# Antibody Fv mutations against a DUF4258 domain-containing protein

The target is a DUF4258 domain-containing protein from a Chloroflexota bacterium: MELDYSDHALFRMRRRLISAESVEAVVDAPGLRVPDRNDPTIERFFGRYSLDDDRVLRVAVNTTASPWRIVTVFFDHRMRGRL

The starting Fv, numbered sequentially along each chain: VH: QVQLVQSGAEVKKPGSSVKVSCKASGGTFSNYLFGWVRQAPGQGLEWVGSVLLIIGSANYARKFQGRVTITADKSSNIAYMELTSLRFEDTAVYYCARWDFPDSDEEEDEDEEEKVVWGQGTTVTVSS VL: QSALTQPPSASGSPGQSVTISCTGTYNKKNLLNIYSWYQQHAGKVPKLMIFEEFKRPSGVPDRFSGSKSGNTASLTVSGLQAEDEADYYCSSFDLKHFEWVFGGGTKLTVL

Folding the sequences together gives this model.
Amino acid sequence: MELDYSDHALFRMRRRLISAESVEAVVDAPGLRVPDRNDPTIERFFGRYSLDDDRVLRVAVNTTASPWRIVTVFFDHRMRGRL
Amino acid sequence: QVQLVQSGAEVKKPGSSVKVSCKASGGTFSNYLFGWVRQAPGQGLEWVGSVLLIIGSANYARKFQGRVTITADKSSNIAYMELTSLRFEDTAVYYCARWDFPDSDEEEDEDEEEKVVWGQGTTVTVSS
Amino acid sequence: QSALTQPPSASGSPGQSVTISCTGTYNKKNLLNIYSWYQQHAGKVPKLMIFEEFKRPSGVPDRFSGSKSGNTASLTVSGLQAEDEADYYCSSFDLKHFEWVFGGGTKLTVL
Repeated sequence: MELDYSDHALFRMRRRLISAESVEAVVDAPGLRVPDRNDPTIERFFGRYSLDDDRVLRVAVNTTASPWRIVTVFFDHRMRGRL
Repeated sequence: QVQLVQSGAEVKKPGSSVKVSCKASGGTFSNYLFGWVRQAPGQGLEWVGSVLLIIGSANYARKFQGRVTITADKSSNIAYMELTSLRFEDTAVYYCARWDFPDSDEEEDEDEEEKVVWGQGTTVTVSS
Repeated sequence: QSALTQPPSASGSPGQSVTISCTGTYNKKNLLNIYSWYQQHAGKVPKLMIFEEFKRPSGVPDRFSGSKSGNTASLTVSGLQAEDEADYYCSSFDLKHFEWVFGGGTKLTVL
């Protein structure tokens, strides 16, 4: 799939060494996908970073843009071990 | 302070293999990326590949795919790079390096400094 | 060929300023948008001089500065000193291919 990345998302991905492949995997097959509480254009996608890692990647996506735009990415400690 | 100490120089024949080690000392062994960068005589820096230590996931430059294996032994704090089917053009100094990235999921710390530590280099000479 | 293009050489006299450019040639600049600079003296290991475009690690003199415009990062060395004679490499991490990319290097000569 083709995704558009915000500068903010790329900055956070670089600092945390989160690959575009990992983001794409979570967006394509999320363990949890919910609307953002505050921004109706945003959906939050959650998925494990890898099968060997219980950290959960949280991806904020503007699903009203074409292509979909990755707004931010980070590890969500509250979700650790819950997916 | 973390130090990276690499294994000694190697002289190899074409078609053989080399395995270079890189031992981390003087710090904690945590969520870091260990990378290998080589430099042929008179040439620039060239990335070979890396391993993300905590999960053991390795990535290789497309140029080396199929000839390189990068591993880490977390219990001994040693990373390895093995390069097979050696050619004359593989003659280079091979550096290991460790990139230290923040592991906080809280608000990003704007003052946080990116750190990188380099090993002393391992000269690999491929000659007949 | 590297996806980051640097001039092969640069020179200046003591006290002058020299700027070294680094231009990205990758397809998707957004995935190569964070640049670093390394200094390497002959026979020595590389040293990080600039990260995140313009930030200096502790211990790097403020006469080293970085900037970026579009797909071109720049390293400026002001108040040039003899010890600045070294090779300089720009670098970026390609989040799409998950690999470091280095420029070909620039040999800085102090005249």

All structures and outcomes are computed rather than measured, with each mutation's effect inferred from a prediction of the interface.

## VH F101→Y / VH D105→Y / VL N33→D

With VH F101→Y / VH D105→Y / VL N33→D, predicted affinity decreases sharply from the starting design, the initial reference. Originally, VH F101 rests on target L17, VL N33 rests on target L10, and VH D105 forms a salt bridge with target R16 and a hydrogen bond to H77. The mutant has no reliable pose. Losing that salt bridge and putting a charge beside a leucine are both plausible costs.

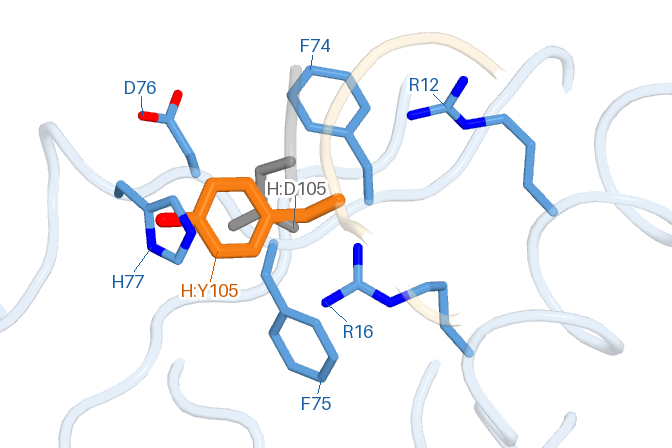
VH D105→Y overlaid on the reference pose near target R16, F74 and H77, with the old side chain gray, the new one orange and target residues blue. The close-ups each come from a single predicted structure, whose polar contacts are dashed; only those that persist from model to model count as bonds in the text.

## VH D103→N / VH D105→A / VL F98→T

The combination VH D103→N / VH D105→A / VL F98→T is predicted to bind far more weakly. In the reference, both CDR-H3 aspartates pair with target R16, while VL F98 covers target L17 and S19. Two charges and an aromatic ring disappear together, and no dependable model shows which loss matters most.

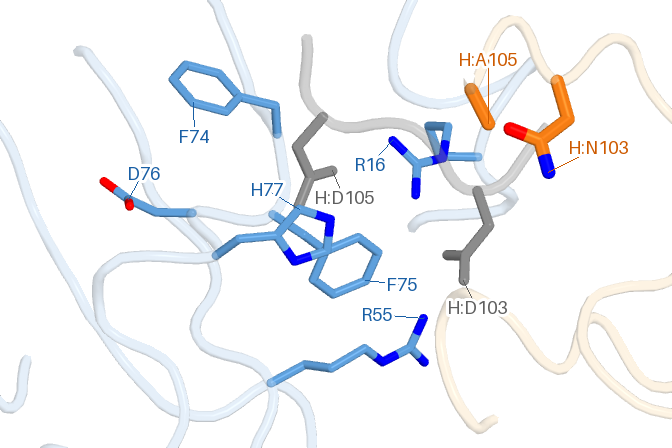
VH D103→N / VH D105→A overlaid on the reference pose near target R16, R55 and H77.

## VL E52→Q

VL E52→Q alone is predicted to be very damaging. This CDR-L2 glutamate lies against target F11 and forms a salt bridge with R15. Glutamine keeps nearly the same shape without the charge, yet the complex is no longer modelled with confidence, suggesting that the charge itself matters.

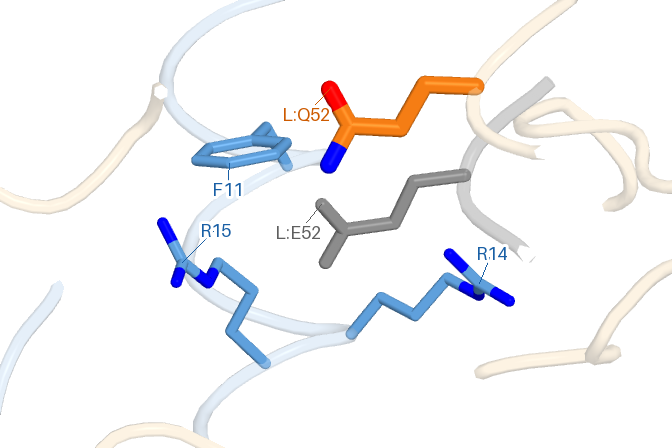
VL E52→Q beside target F11, R14 and R15.

## VH P102→R

The VH P102→R design is predicted to bind much worse. The CDR-H3 proline only grazes target R15 and R16, and the mutant's placement is uncertain. Arginine probably brings unwelcome positive charge and bulk next to these target arginines.

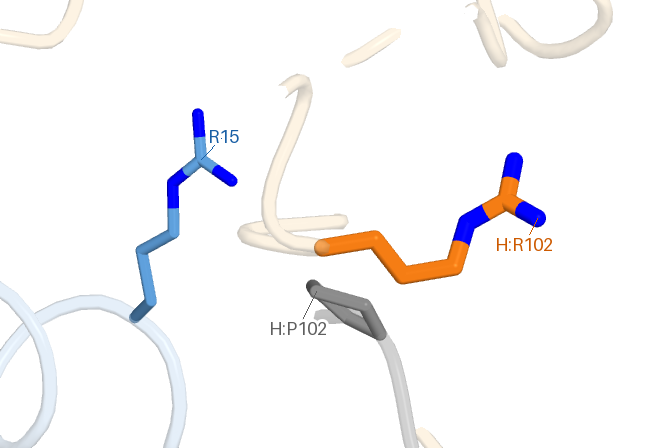
VH P102→R overlaid on the reference pose beside target R15.

## VH S104→W / VL L31→W / VL I34→E

For VH S104→W / VL L31→W / VL I34→E, predicted affinity decreases greatly. In the reference, VH S104 makes a backbone hydrogen bond with target R16. In CDR-L1, VL L31 sits against target Y5 and L10, and VL I34 against target R14. The tryptophans may crowd these sites, but with no trustworthy pose, no mutation can be singled out.

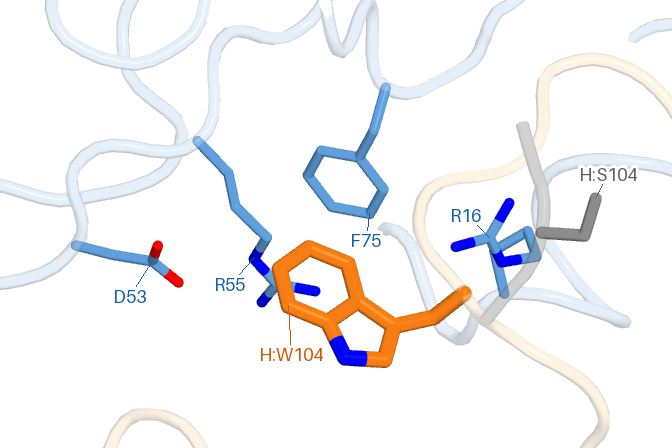
VH S104→W overlaid on the reference pose near target R16, D53, R55 and F75.

## VH I55→M / VL L95→W / VL F98→H

Together, VH I55→M / VL L95→W / VL F98→H are predicted to be highly damaging. VH I55 in CDR-H2 normally touches target D53. In CDR-L3, VL L95 nestles among target L10, M13 and R14, with a backbone-to-backbone hydrogen bond to A20. Tryptophan may be too large there, and histidine a poorer partner for target L17 than VL F98, though the new pose is too uncertain to tell.

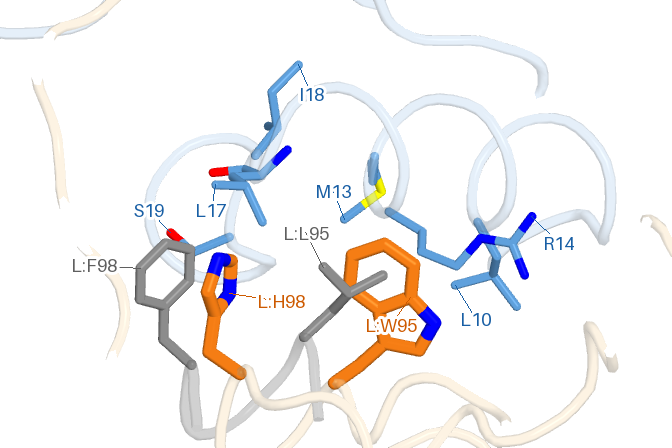
VL L95→W / VL F98→H near target L10, M13, R14, L17 and S19.

## VH N31→G / VH D105→E / VL N30→Y

The design with VH N31→G / VH D105→E / VL N30→Y is predicted to bind worse. VH N31 has no consistent target contact, and VL N30 only brushes target L10. Glutamate preserves the charge that VH D105 offers target R16 but extends it by a carbon. That may disturb the pairing, although the mutant cannot be placed reliably and either other mutation could be responsible.

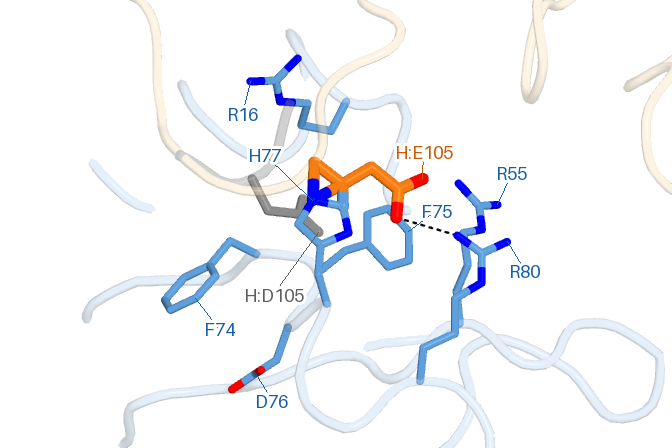
VH D105→E near target R16, R55 and H77.

## VH F101→V

With VH F101→V, predicted affinity increases substantially, and this design becomes the reference. Phenylalanine contacts target L17, whereas valine lies against both R16 and L17. A compact nonpolar side chain plausibly lets CDR-H3 settle closer to this stretch of the target while keeping the leucine covered.

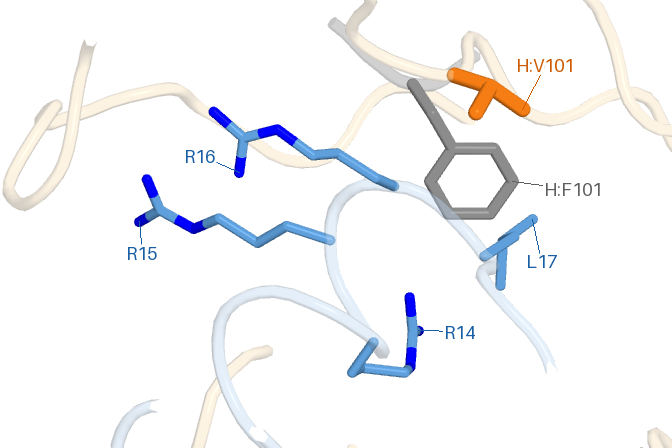
VH F101→V beside target R15, R16 and L17.

## VH E114→T / VL F93→Y

Adding VH E114→T / VL F93→Y gives a design predicted to bind much more weakly, so the reference stands. Both positions meet target R14: VH E114 through a salt bridge, and VL F93 by lying against it and L17. No convincing pose emerges. Threonine cannot supply the charge, and tyrosine's hydroxyl may also fit poorly.

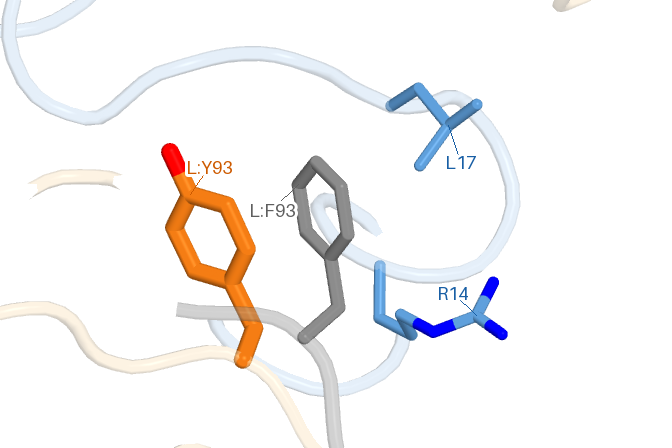
VL F93→Y overlaid on the reference pose beside target R14 and L17.

## VH I55→N / VH V101→S / VL N33→V

The set VH I55→N / VH V101→S / VL N33→V is predicted to bind far worse. VH N55 only skims target Y49, S50 and D53, where isoleucine rests on D53. VH S101 keeps target L17 and trades packing on R16 for a hydrogen bond to its backbone. VL V33 meets target L10 and R14 more fully than asparagine does, but VL L95 loses R14. The gains apparently fail to offset weaker nonpolar packing elsewhere.

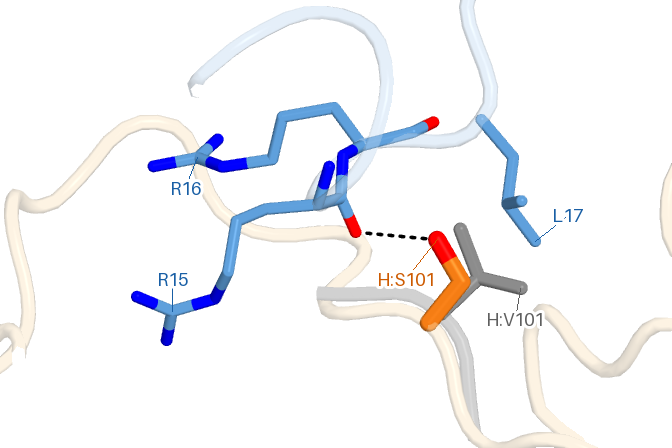
VH V101→S beside target R15, R16 and L17.

## VH W99→R

Predicted affinity decreases with VH W99→R. The CDR-H3 tryptophan has no persistent target contact. Arginine reaches the backbone of target R15 with a hydrogen bond, and VL K96 gains a salt bridge to target E24. However, the new positive charge sits close to target R14, and repulsion may outweigh both additions.

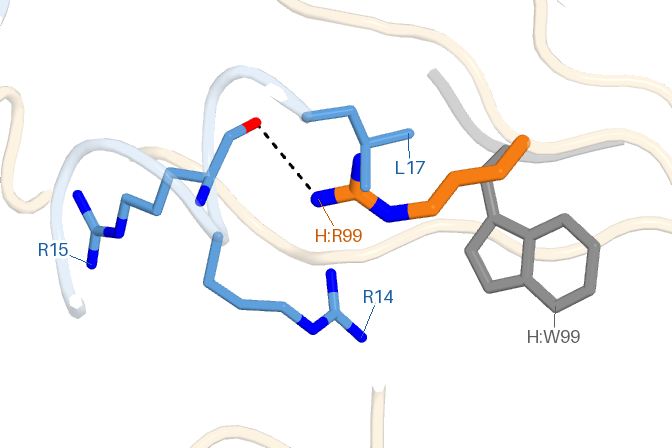
VH W99→R near target R14, R15 and L17.

## VH I55→K / VH E112→D / VL E52→K

VH I55→K / VH E112→D / VL E52→K is predicted to be strongly damaging. VH D112 forms salt bridges with target R15 and R16, where glutamate hardly reaches R15. But VH K55 loses target D53, and VL K52, though still on target F11 and newly hydrogen-bonded to H8, gives up the R15 salt bridge. VL I34 also leaves target R14, and VL F93 leaves L17. The result fits a need for an acid at VL 52, which extra salt bridges elsewhere do not seem to replace.

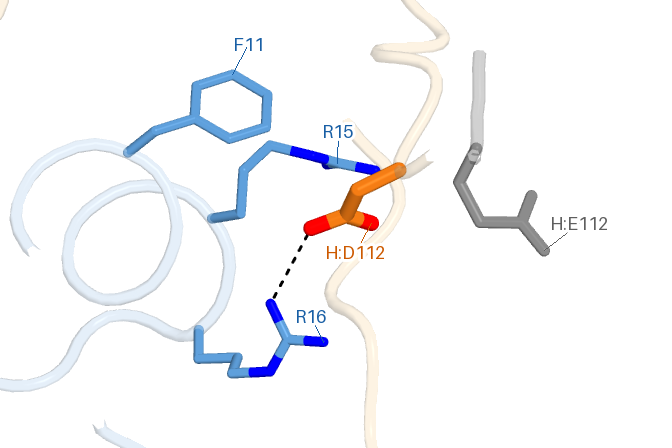
VH E112→D near target F11, R15 and R16, with the reference binder overlaid on the new pose.

## VH I55→V / VL F93→S / VL W100→N

The VH I55→V / VL F93→S / VL W100→N design is predicted to bind far more weakly and has no well-defined pose. Valine shortens the side chain facing target D53. The VL mutations strip both CDR-L3 aromatics from target R14, one of which also covers L17. Small polar residues probably cannot replace those broad surfaces.

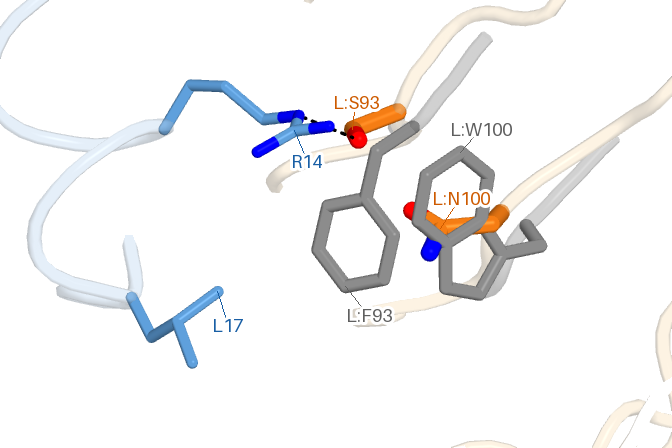
VL F93→S / VL W100→N beside target R14 and L17.

## VL F98→L

On its own, VL F98→L is predicted to bind much worse. Phenylalanine spans target L17 and S19, while leucine keeps only S19. New contacts elsewhere, including a salt bridge from VH E110 to target R12, do not compensate. Hydrophobicity alone seems insufficient here, and the ring's reach to target L17 is the likely requirement.

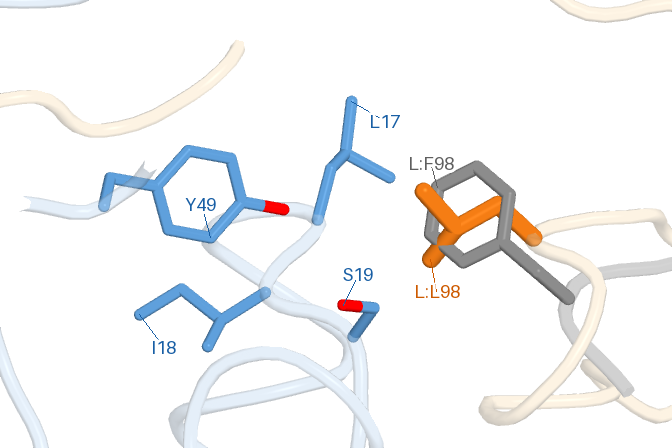
VL F98→L near target L17, S19 and Y49.

## VH E112→Y / VL K96→R

The pair VH E112→Y / VL K96→R is predicted to bind more tightly and becomes the reference. Both old side chains make only glancing contact. Now VH Y112 lies against target R15, and VL R96 rests on target A20 and forms a salt bridge with E24. An aromatic face suits an arginine, and this added arginine finds an acidic partner, so either mutation could carry the gain.

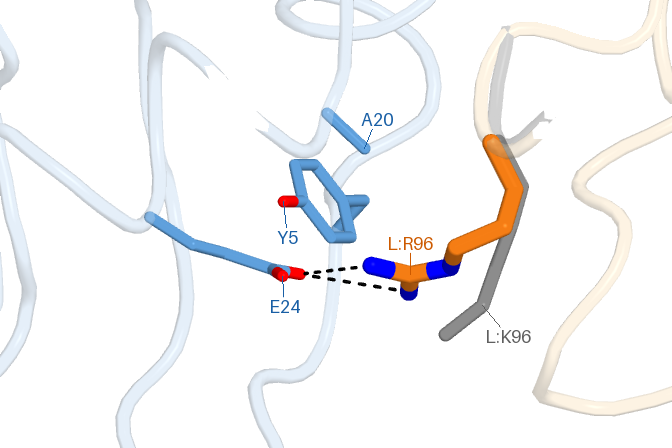
VL K96→R near target Y5, A20 and E24.

## VH P102→D / VL F54→Y / VL W100→F

Next, VH P102→D / VL F54→Y / VL W100→F is predicted to be advantageous and is carried forward as the reference. VH D102 keeps proline's contact with target R15 and adds a backbone-to-backbone hydrogen bond to it. Aspartate has the backbone NH that proline lacks, and a charge suited to basic surroundings. VH S104 and D105 gain hydrogen bonds to target R16, while VH E107 releases target R12 and F74.

VL F100 still covers target R14, and neither residue at VL 54 steadily touches the target. A better-seated CDR-H3 is a reasonable explanation, but no mutation is tested alone.

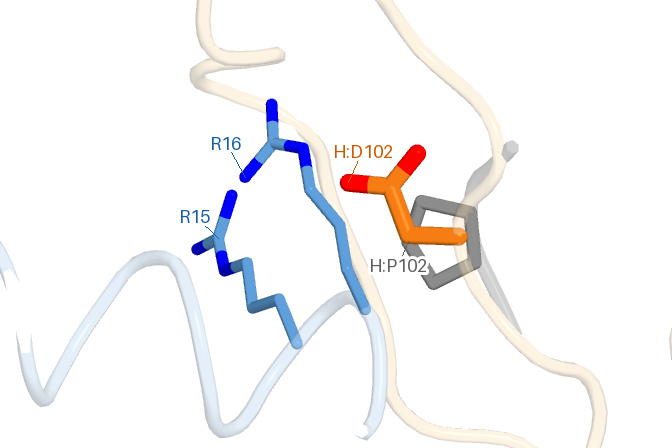
VH P102→D beside target R15 and R16.

## VH E106→D / VL N30→R / VL F100→E

With VH E106→D / VL N30→R / VL F100→E, predicted affinity decreases steeply, and the reference is kept. VH E106 touches target F74 and makes a backbone hydrogen bond with R12, and aspartate retains neither. VL 30 stays out of steady contact. VL E100 replaces aromatic packing on target R14 with a salt bridge, but the pose shifts and CDR-H2 loses contacts with target Y49, S50 and R55. Charge may be a poor substitute for the ring, though the shortened VH 106 could equally be the cause.

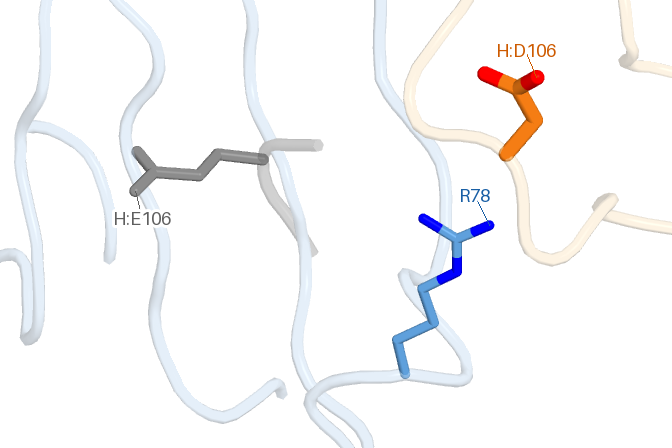
VH E106→D and target R78, with the reference binder overlaid on the new pose.

## What this target wants from a binder

The best design carries VH F101→V / VH P102→D / VH E112→Y / VL F54→Y / VL K96→R / VL W100→F. It has a confidently modelled interface and is predicted to bind far more tightly than the start. Its sequence is: VH: QVQLVQSGAEVKKPGSSVKVSCKASGGTFSNYLFGWVRQAPGQGLEWVGSVLLIIGSANYARKFQGRVTITADKSSNIAYMELTSLRFEDTAVYYCARWDVDDSDEEEDEDYEEKVVWGQGTTVTVSS VL: QSALTQPPSASGSPGQSVTISCTGTYNKKNLLNIYSWYQQHAGKVPKLMIFEEYKRPSGVPDRFSGSKSGNTASLTVSGLQAEDEADYYCSSFDLRHFEFVFGGGTKLTVL

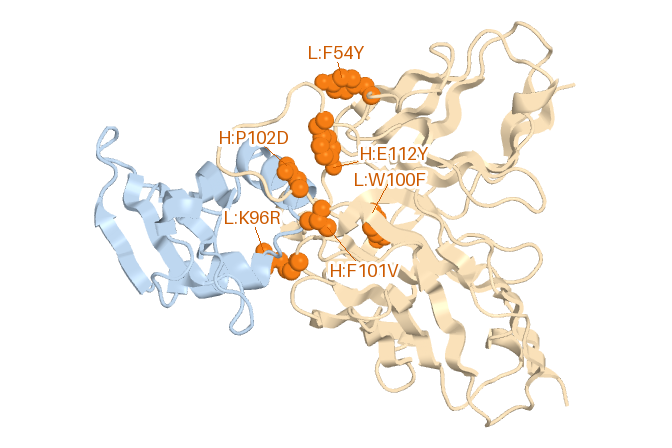
The final complex, with the target pale blue, the binder pale orange and side chains that differ from the start shown as orange spheres.

The predictions favor a binder that surrounds target R14, R15, R16 and L17 with both acidic and nonpolar groups. VL E52 pairs with target R15, VH E114 with R14, and VH E108 with R12, R15 and R16. VH 102, 104 and 105 add backbone hydrogen bonds, while VH D103 now pairs with target R55. Aromatics at VL 93, VL 100 and VH 112 lie against target R14 or R15.

Target L17 is best served by compact valine at VH 101 and phenylalanine at VL 98. These two choices and the acid at VL 52 have the clearest support, from single mutations. Evidence for the rest comes from contacts and combined changes: leucines at VL 31 and 95 against target L10, isoleucine at VH 55 against target Y49, S50 and D53, and arginine at VL 96 facing target E24.

The predictions disfavor arginine at VH 99 or 102, removing the acid at VL 52, and replacing the CDR-L3 rings with nonaromatic side chains. Several designs gain salt bridges or hydrogen bonds and are still predicted to bind worse, so a new polar contact needs weighing against the packing it displaces and the charges around it.